Client: The target is the AbiEi antitoxin C-terminal domain-containing protein from unclassified Candidatus Micrarchaeota: MKHFDEFMDVLKVLEKPAFKTREFEAASGRSPGYCRLALHRLGRKGKIIRVRRGWWALPESLPEEIACTMSAPCYVSFHSALYGHGLTTQIPSRIQLAVAARKPRKYVVLGTPAQEYRIPKRFFRGYAVKSGQALALPEKAFADCLLLPRSCPDAILAEALPGIDAGKARAYCNRRMLARLRKIRMQVERDVV

The starting minibinder is: QFDPDAALLQVKRELGLTDQQYNDLRQFFLSEVKEEGGKKSNKAIFDEVVKDFKDFRAEEAQQ

The two are predicted to dock like this:
């Protein structure tokens, strides 16, 4: 039927795990009132879900994908990224996002906590984009944890260390981060029999 | 016999809709009739659309 094919086509053009009401309006070319009624009905039919005021997501979108979209420009980093790379078995308590140039926020996405961490602009690098999601490279995720000690416990860093290239990680580090890296390496060496 | 034009005008009057709000509702109803007309009566479609429209307005008023 033409009506729902039209709105599903708008969602395909957006190609995002989450979107703002205003983005849907702009892409559809219909009046704001028409679009808002359409979004309400799509939500009642289970074709989209409301994440929060003014934000919608596809039912299949994962909370991390939604958070990465809502906090853009950002990238997933810290404990969350180490877990995402398989470098730790410990599930992070929240979705952790690196942001620059603004005040960090905390919010909830479909019952999952998300937390932004502000980093200096010169450190806002070392991530790759795959399927619209920005994720820190393994060594950068590790370095970001060194930069912000409250973002990741030392025990998680010790678990992740054998799976990263220390030389690449050092290339992301300032002097204070290098000192912390040495402490983590010493802990890992003590635990080897 | 269900008259959609008369029913839509009644909703406009009852809810105090602006011309733009009325046109949005009318256009959306007509689009739904094209999609579901073979499966549902025009009255059934009308009742669903108006209910959702009222629910939508109630949600916006809370914000």
């Amino acid at each position: 039927m033409k009506h729902f094919d039209e709105f599903m086509d708008v969602l395909k053009v957006l190609e995002k795990p989450a979107f703002k009401t205003r983005e849907f309006e702009a892409a559809s070319g219909r009046s704001p009132g028409y679009c808002r009624l359409a979004l309400h009905r799509l939500g009642r039919k289970g074709k989209i879900i409301r994440v929060r005021r003014g934000w919608w997501a596809l039912p299949e979108s994962l909370p991390e994908e939604i958070a990465c979209t809502m906090s853009a420009p950002c990238y997933v980093s810290f404990h969350s990224a180490l877990y995402g790379h398989g470098l730790t078995t410990q599930i992070p308590s929240r979705i952790q996002l690196a942001v620059a140039a603004r005040k960090p926020r905390k919010y909830v996405v479909l019952g999952t906590p998300a937390q932004e961490y502000r980093i200096p602009k010169r450190f806002f690098r070392g991530y790759a984009v795959k399927s619209g999601q920005a994720l820190a490279l393994p060594e950068k995720a590790f370095a970001d944890c060194l930069l912000l000690p409250r973002s990741c416990p030392d025990a998680i860093l010790a678990e992740a260390l054998p799976g990263i290239d220390a030389g690449k990680a050092r290339a992301y580090c300032n002097r204070r981060m290098l000192a912390r890296l040495r402490k983590i390496r010493m802990q890992v060496e003590r635990d080897v029999v | 016999q269900f008259d959609p034009d008369a029913a839509l005008l009644q909703v406009k009057r009852e809810l105090g809709l602006t011309d733009q709000q009325y046109n949005d509702l009318r256009q959306f109803f007509l689009s739904e009739v094209k999609e579901e007309g073979g499966k549902k009566s025009n009255k059934a479609i009308f009742d669903e659309v108006v209910k959702d429209f009222k629910d939508f307005r109630a949600e916006e008023a809370q914000q």

Consultant: All structures and binding effects here are predictions from assessing computer-modelled interfaces, not measurements.

Client: True or false: D55→T in the binder would boost its affinity for the target.

Consultant: False; predicted affinity stays level. On helix 3, D55 only grazes target H40 and R44. Threonine rests against that histidine, but to no evident benefit, so the starting design remains the current lead.

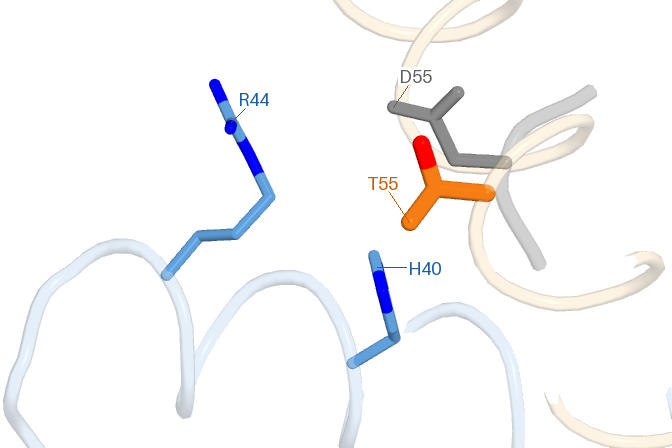
D55→T beside target H40 and R44, with the old side chain gray, the new one orange and target residues blue. Throughout, dashed lines are the polar contacts of just the one model drawn; the text follows the consensus of the predictions, so the two can differ.

Client: How's binding affected by Q20→L, D24→H, F28→Y and E35→Y together?

Consultant: Negatively, in the prediction, so they are dropped. All lie on helix 2. Originally, Q20 brushes target S31, D24 hydrogen-bonds to that serine, F28 nestles among target H3, Y34, L37, A38 and R41, and E35 leans on target H3 and F4. The mutant cannot be placed reliably, and no single mutation can be blamed.

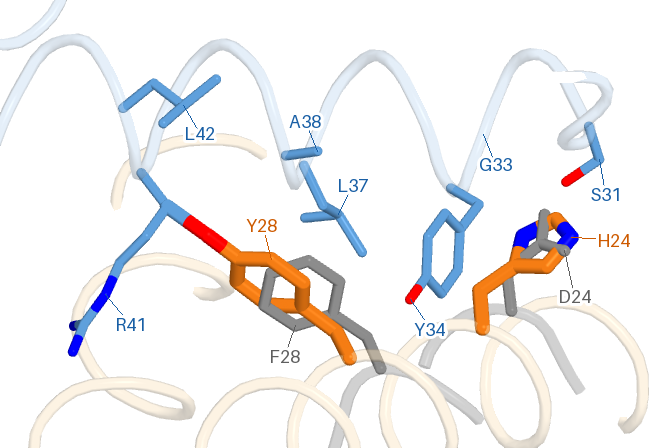
F28→Y and D24→H, with target S31, G33, Y34, L37, A38 and R41.

Client: What does Q63→D do to binding?

Consultant: Nothing notable; predicted binding holds steady. Either side chain at the binder's tail lies against target R53. Aspartate forms no salt bridge there despite the opposite charge, and Q63 stays.

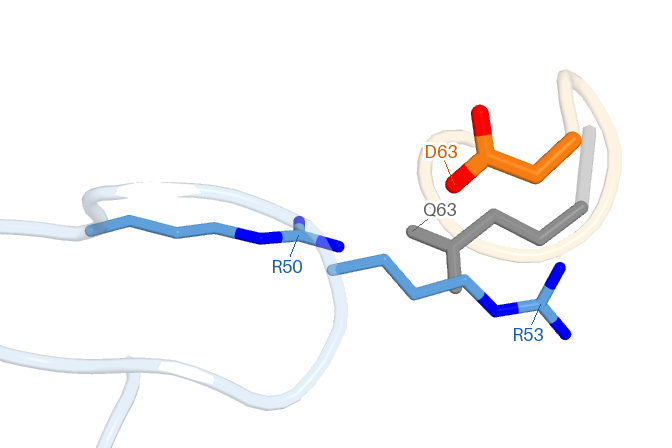
Q63→D, with target R50 and R53.

Client: Is it correct to say that the E36→M mutant outperforms the current lead?

Consultant: Incorrect; predicted binding is on par. E36, on helix 2, forms a salt bridge with target K45, while methionine finds no lasting partner. That bridge seems dispensable, though E36 is retained.

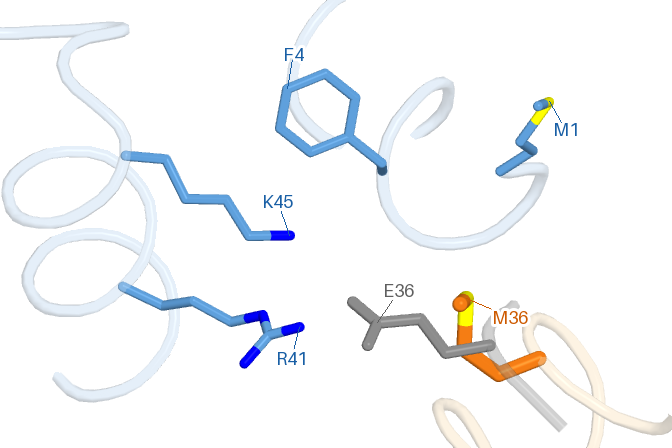
E36→M, with target M1, F4, R41 and K45.

Client: Is the effect of F53→I on affinity positive, negative, or null?

Consultant: Positive, as modelled. On helix 3, F53 presses against target L37, which the smaller isoleucine hardly reaches. Elsewhere, binder E32 and E36 gain contacts with target R41 as binder D52 lets go of it, and binder E35 hydrogen-bonds to the backbone of target F4. The benefit may come from this rearrangement. The mutant becomes the current lead.

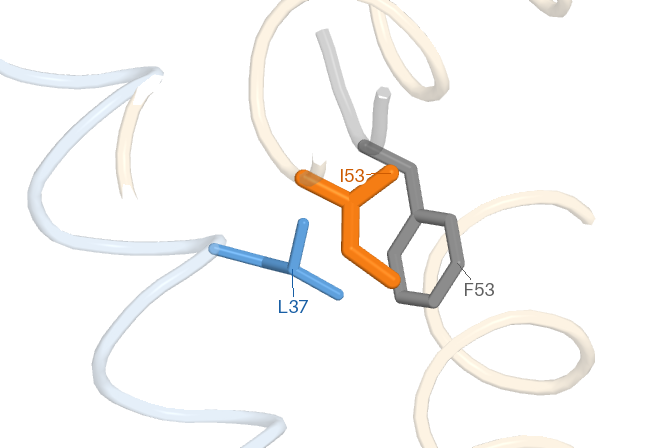
F53→I, with target L37.

Client: True or false: E32→D would boost affinity.

Consultant: False; computed affinity stays level. E32, on helix 2, hydrogen-bonds to target H3 and both packs and pairs charges with target R41. The shorter aspartate makes only salt bridges, to target R41 and K45. With other contacts also shifting, gains and losses may cancel. The current lead stands.

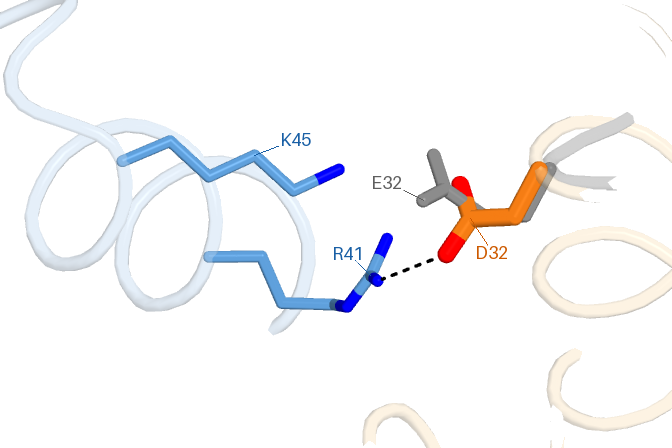
E32→D near target R41 and K45, with the old binder overlaid on the new pose.

Client: How's binding affected by Q27→L, E32→Y, E48→K and D52→N?

Consultant: Very negatively, by prediction, and none is kept. In the current lead, Q27 skims target Y34, E32 engages target H3 and R41, and E48 and D52 on helix 3 form salt bridges with target R44. Removing acids that face arginines is plausibly costly, but the mutant has no trustworthy pose to confirm that.

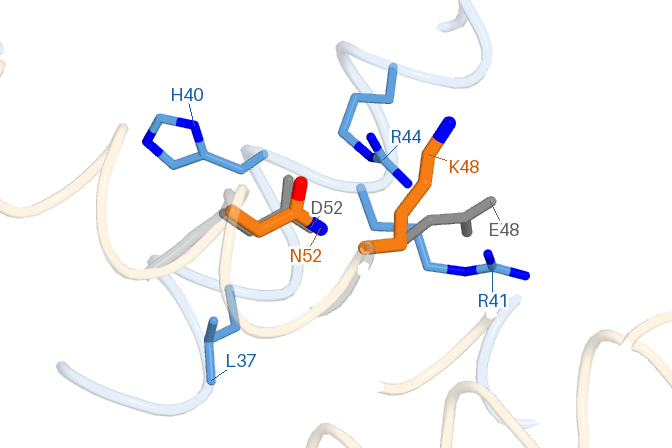
D52→N and E48→K overlaid on the earlier pose, with target L37, H40, R41 and R44.

Client: What does K51→D do to binding?

Consultant: It weakens predicted binding, so K51 stays. This helix 3 lysine has no persistent target contact in the current lead, and the mutant's placement is uncertain. The contacts don't explain the loss.

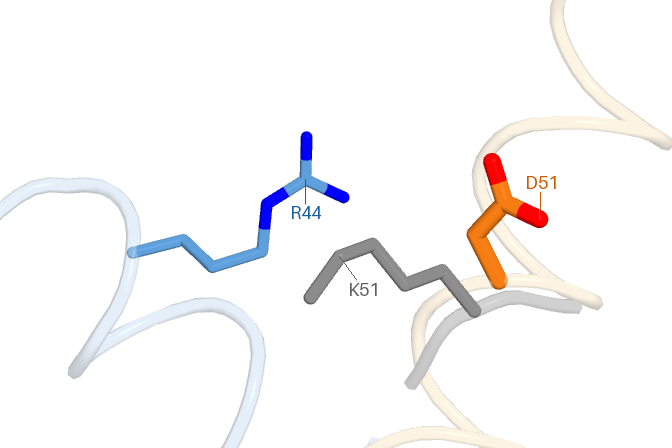
K51→D, with target R44.

Client: Is it correct to say that the mutant with F28→Y, E35→Q, D52→E and E60→D outperforms the current lead?

Consultant: Incorrect; it is predicted to underperform and is set aside. Beforehand, F28 fills the patch around target F7, Y34 and L37, E35 bonds to the backbone of target F4, and D52 and E60 pair with target R44 and R36, respectively. With no dependable pose afterward, the cause remains open.

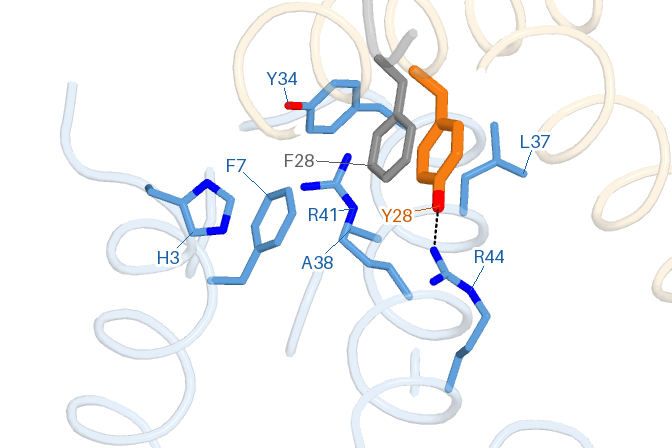
F28→Y, with target H3, F7, Y34, L37, A38, R41 and R44.

Client: Is the effect of Q63→R positive, negative, or null?

Consultant: Negative for expected affinity, so Q63 stays. Glutamine rests on target R53, whereas arginine settles on nothing, perhaps because like charges repel. Binder E36 also loses its bridge to target K45, and binder E48 switches from target R44 to R41.

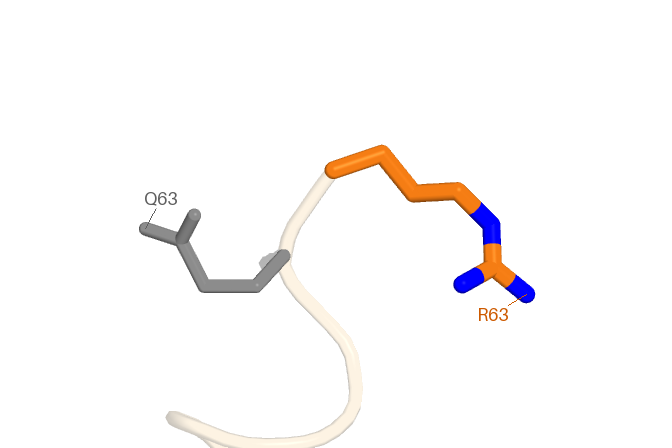
Q63→R, with the old binder overlaid on the new pose and no target residue close enough to draw.

Client: True or false: E32→L would boost affinity.

Consultant: True, predicted affinity goes up greatly. Leucine gives up glutamate's hydrogen bond to target H3 and salt bridge to target R41, but still lies along that arginine and now reaches target F7. Binder S31 also gains hydrogen bonds to target E6 and R30. A nonpolar side chain probably suits the aromatic ring better than either acid does. This is now the current lead, carrying L32 and I53.

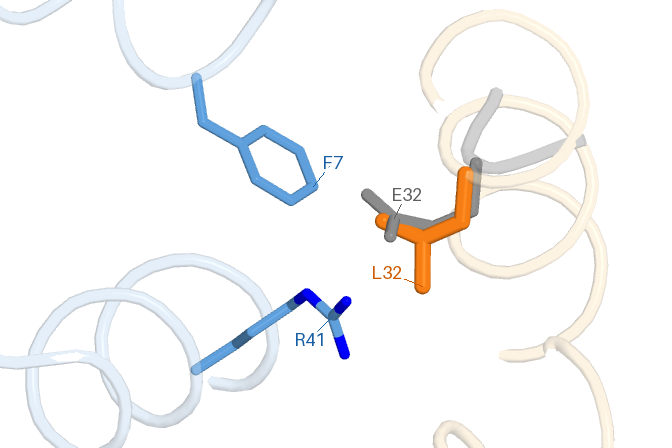
E32→L near target F7 and R41, with the old binder overlaid on the new pose.

Client: How's binding affected by L25→W, F28→Y, E35→D and F56→L?

Consultant: It isn't, really, in the prediction. Binder position 25 still only grazes target L37. Y28 keeps phenylalanine's contacts and adds a hydrogen bond to that leucine's backbone. Position 35 remains an acid near target D5, and L56 covers target R36, L37 and H40 as F56 does. The largely preserved packing may explain the tie, and none is adopted.

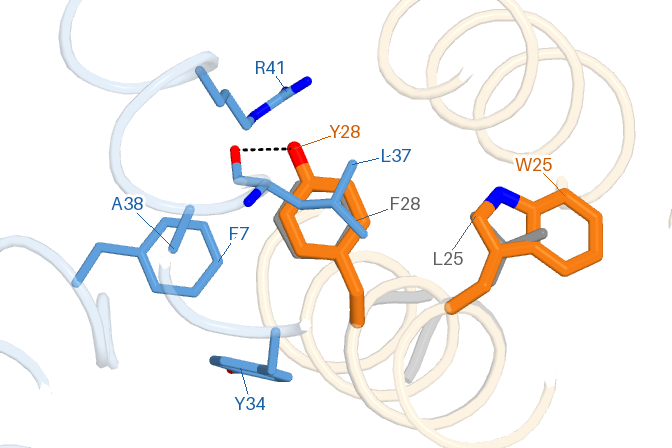
F28→Y and L25→W, with target F7, Y34, L37, A38 and R41.

Client: What do K12→R, F28→L, L32→E and K51→D do to binding?

Consultant: They weaken modelled binding and are discarded. Position 12, on helix 1, has no stable target contact either way, and D51 merely brushes target R44. L28 loses the ring's contact with target R41, while E32 trades packing against target F7 for salt bridges to target R41 and K45. Undoing L32 is a likely contributor, though K51→D is also unfavorable alone.

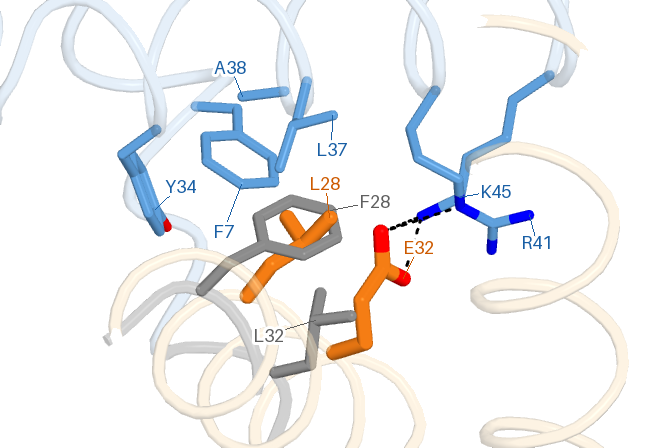
F28→L and L32→E, with target F7, Y34, L37, A38, R41 and K45.

Client: Is it correct to say that the mutant with R13→E, V49→A, D52→E and I53→F outperforms the current lead?

Consultant: Correct; it is predicted to bind better and becomes the current lead. Binder positions 13 and 49 make no lasting target contact before or after, and either residue at 53 meets target L37. D52 bridges to target R41 and R44. The longer E52 keeps the latter bridge and hydrogen-bonds to target H40 and the backbone of target R41. That reach may help, but the mutations arrive together, so none earns individual credit.

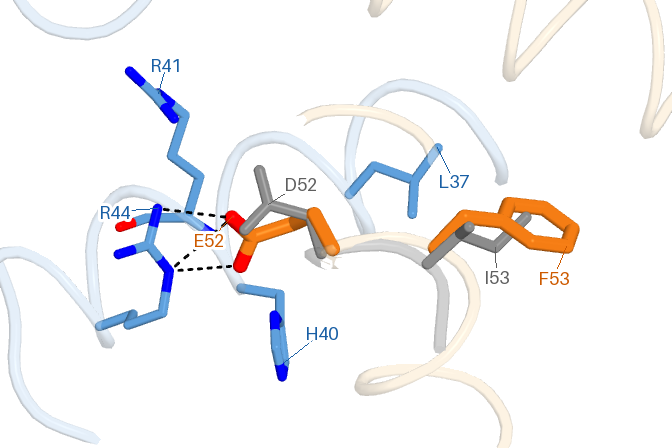
D52→E and I53→F, with target L37, H40, R41 and R44.

Client: Is the effect of E36→D positive, negative, or null?

Consultant: Null, as computed. E36 pairs with target R41, and the shorter aspartate loses that link without apparent cost. E36 stays.

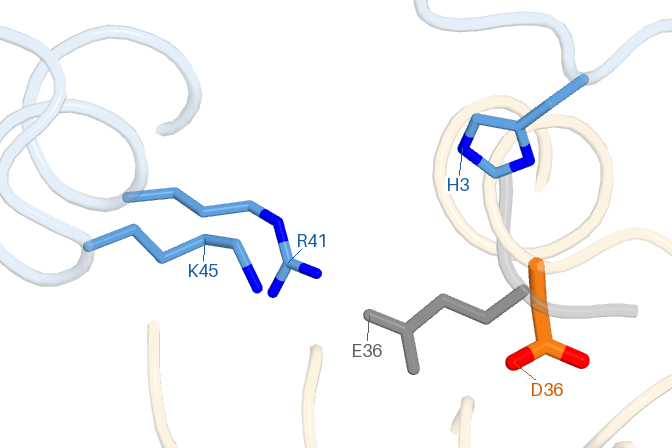
E36→D, with target H3, R41 and K45.

Client: Which design comes out best overall?

Consultant: The one carrying R13→E, E32→L, V49→A and D52→E, with F53 restored. It is predicted to bind far better than the start, with a confidently modelled interface: QFDPDAALLQVKEELGLTDQQYNDLRQFFLSLVKEEGGKKSNKAIFDEAVKEFKDFRAEEAQQ

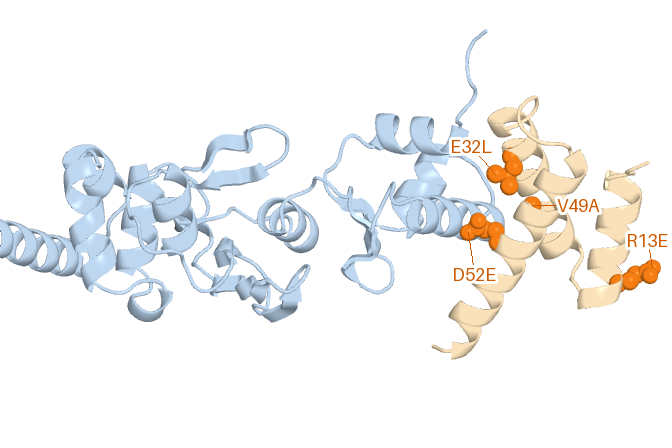
The final complex, with the target pale blue, the binder pale orange and side chains that differ from the start as orange spheres.

Client: What does this target want from a binder?

Consultant: The predictions favor a nonpolar center on helix 2: an aromatic ring at 28 against target F7, Y34, L37, A38 and R41 and, most clearly, leucine at 32 against target F7 and R41. Alongside, the binder's polar D24, Q27 and S31 supply hydrogen bonds.

On helix 3, they favor hydrophobic side chains at 53 and 56 over target L37. The best design also has glutamate at 52 reaching target H40, R41 and R44, and acids at 48 and 60 facing target R41 and R36, though none of these acids is tested alone.

They argue against an acid at 32, aspartate at 51 and arginine at 63. Even on this positively charged surface, a salt bridge can be expendable, as at binder position 36, or worth trading for nonpolar packing, as at 32.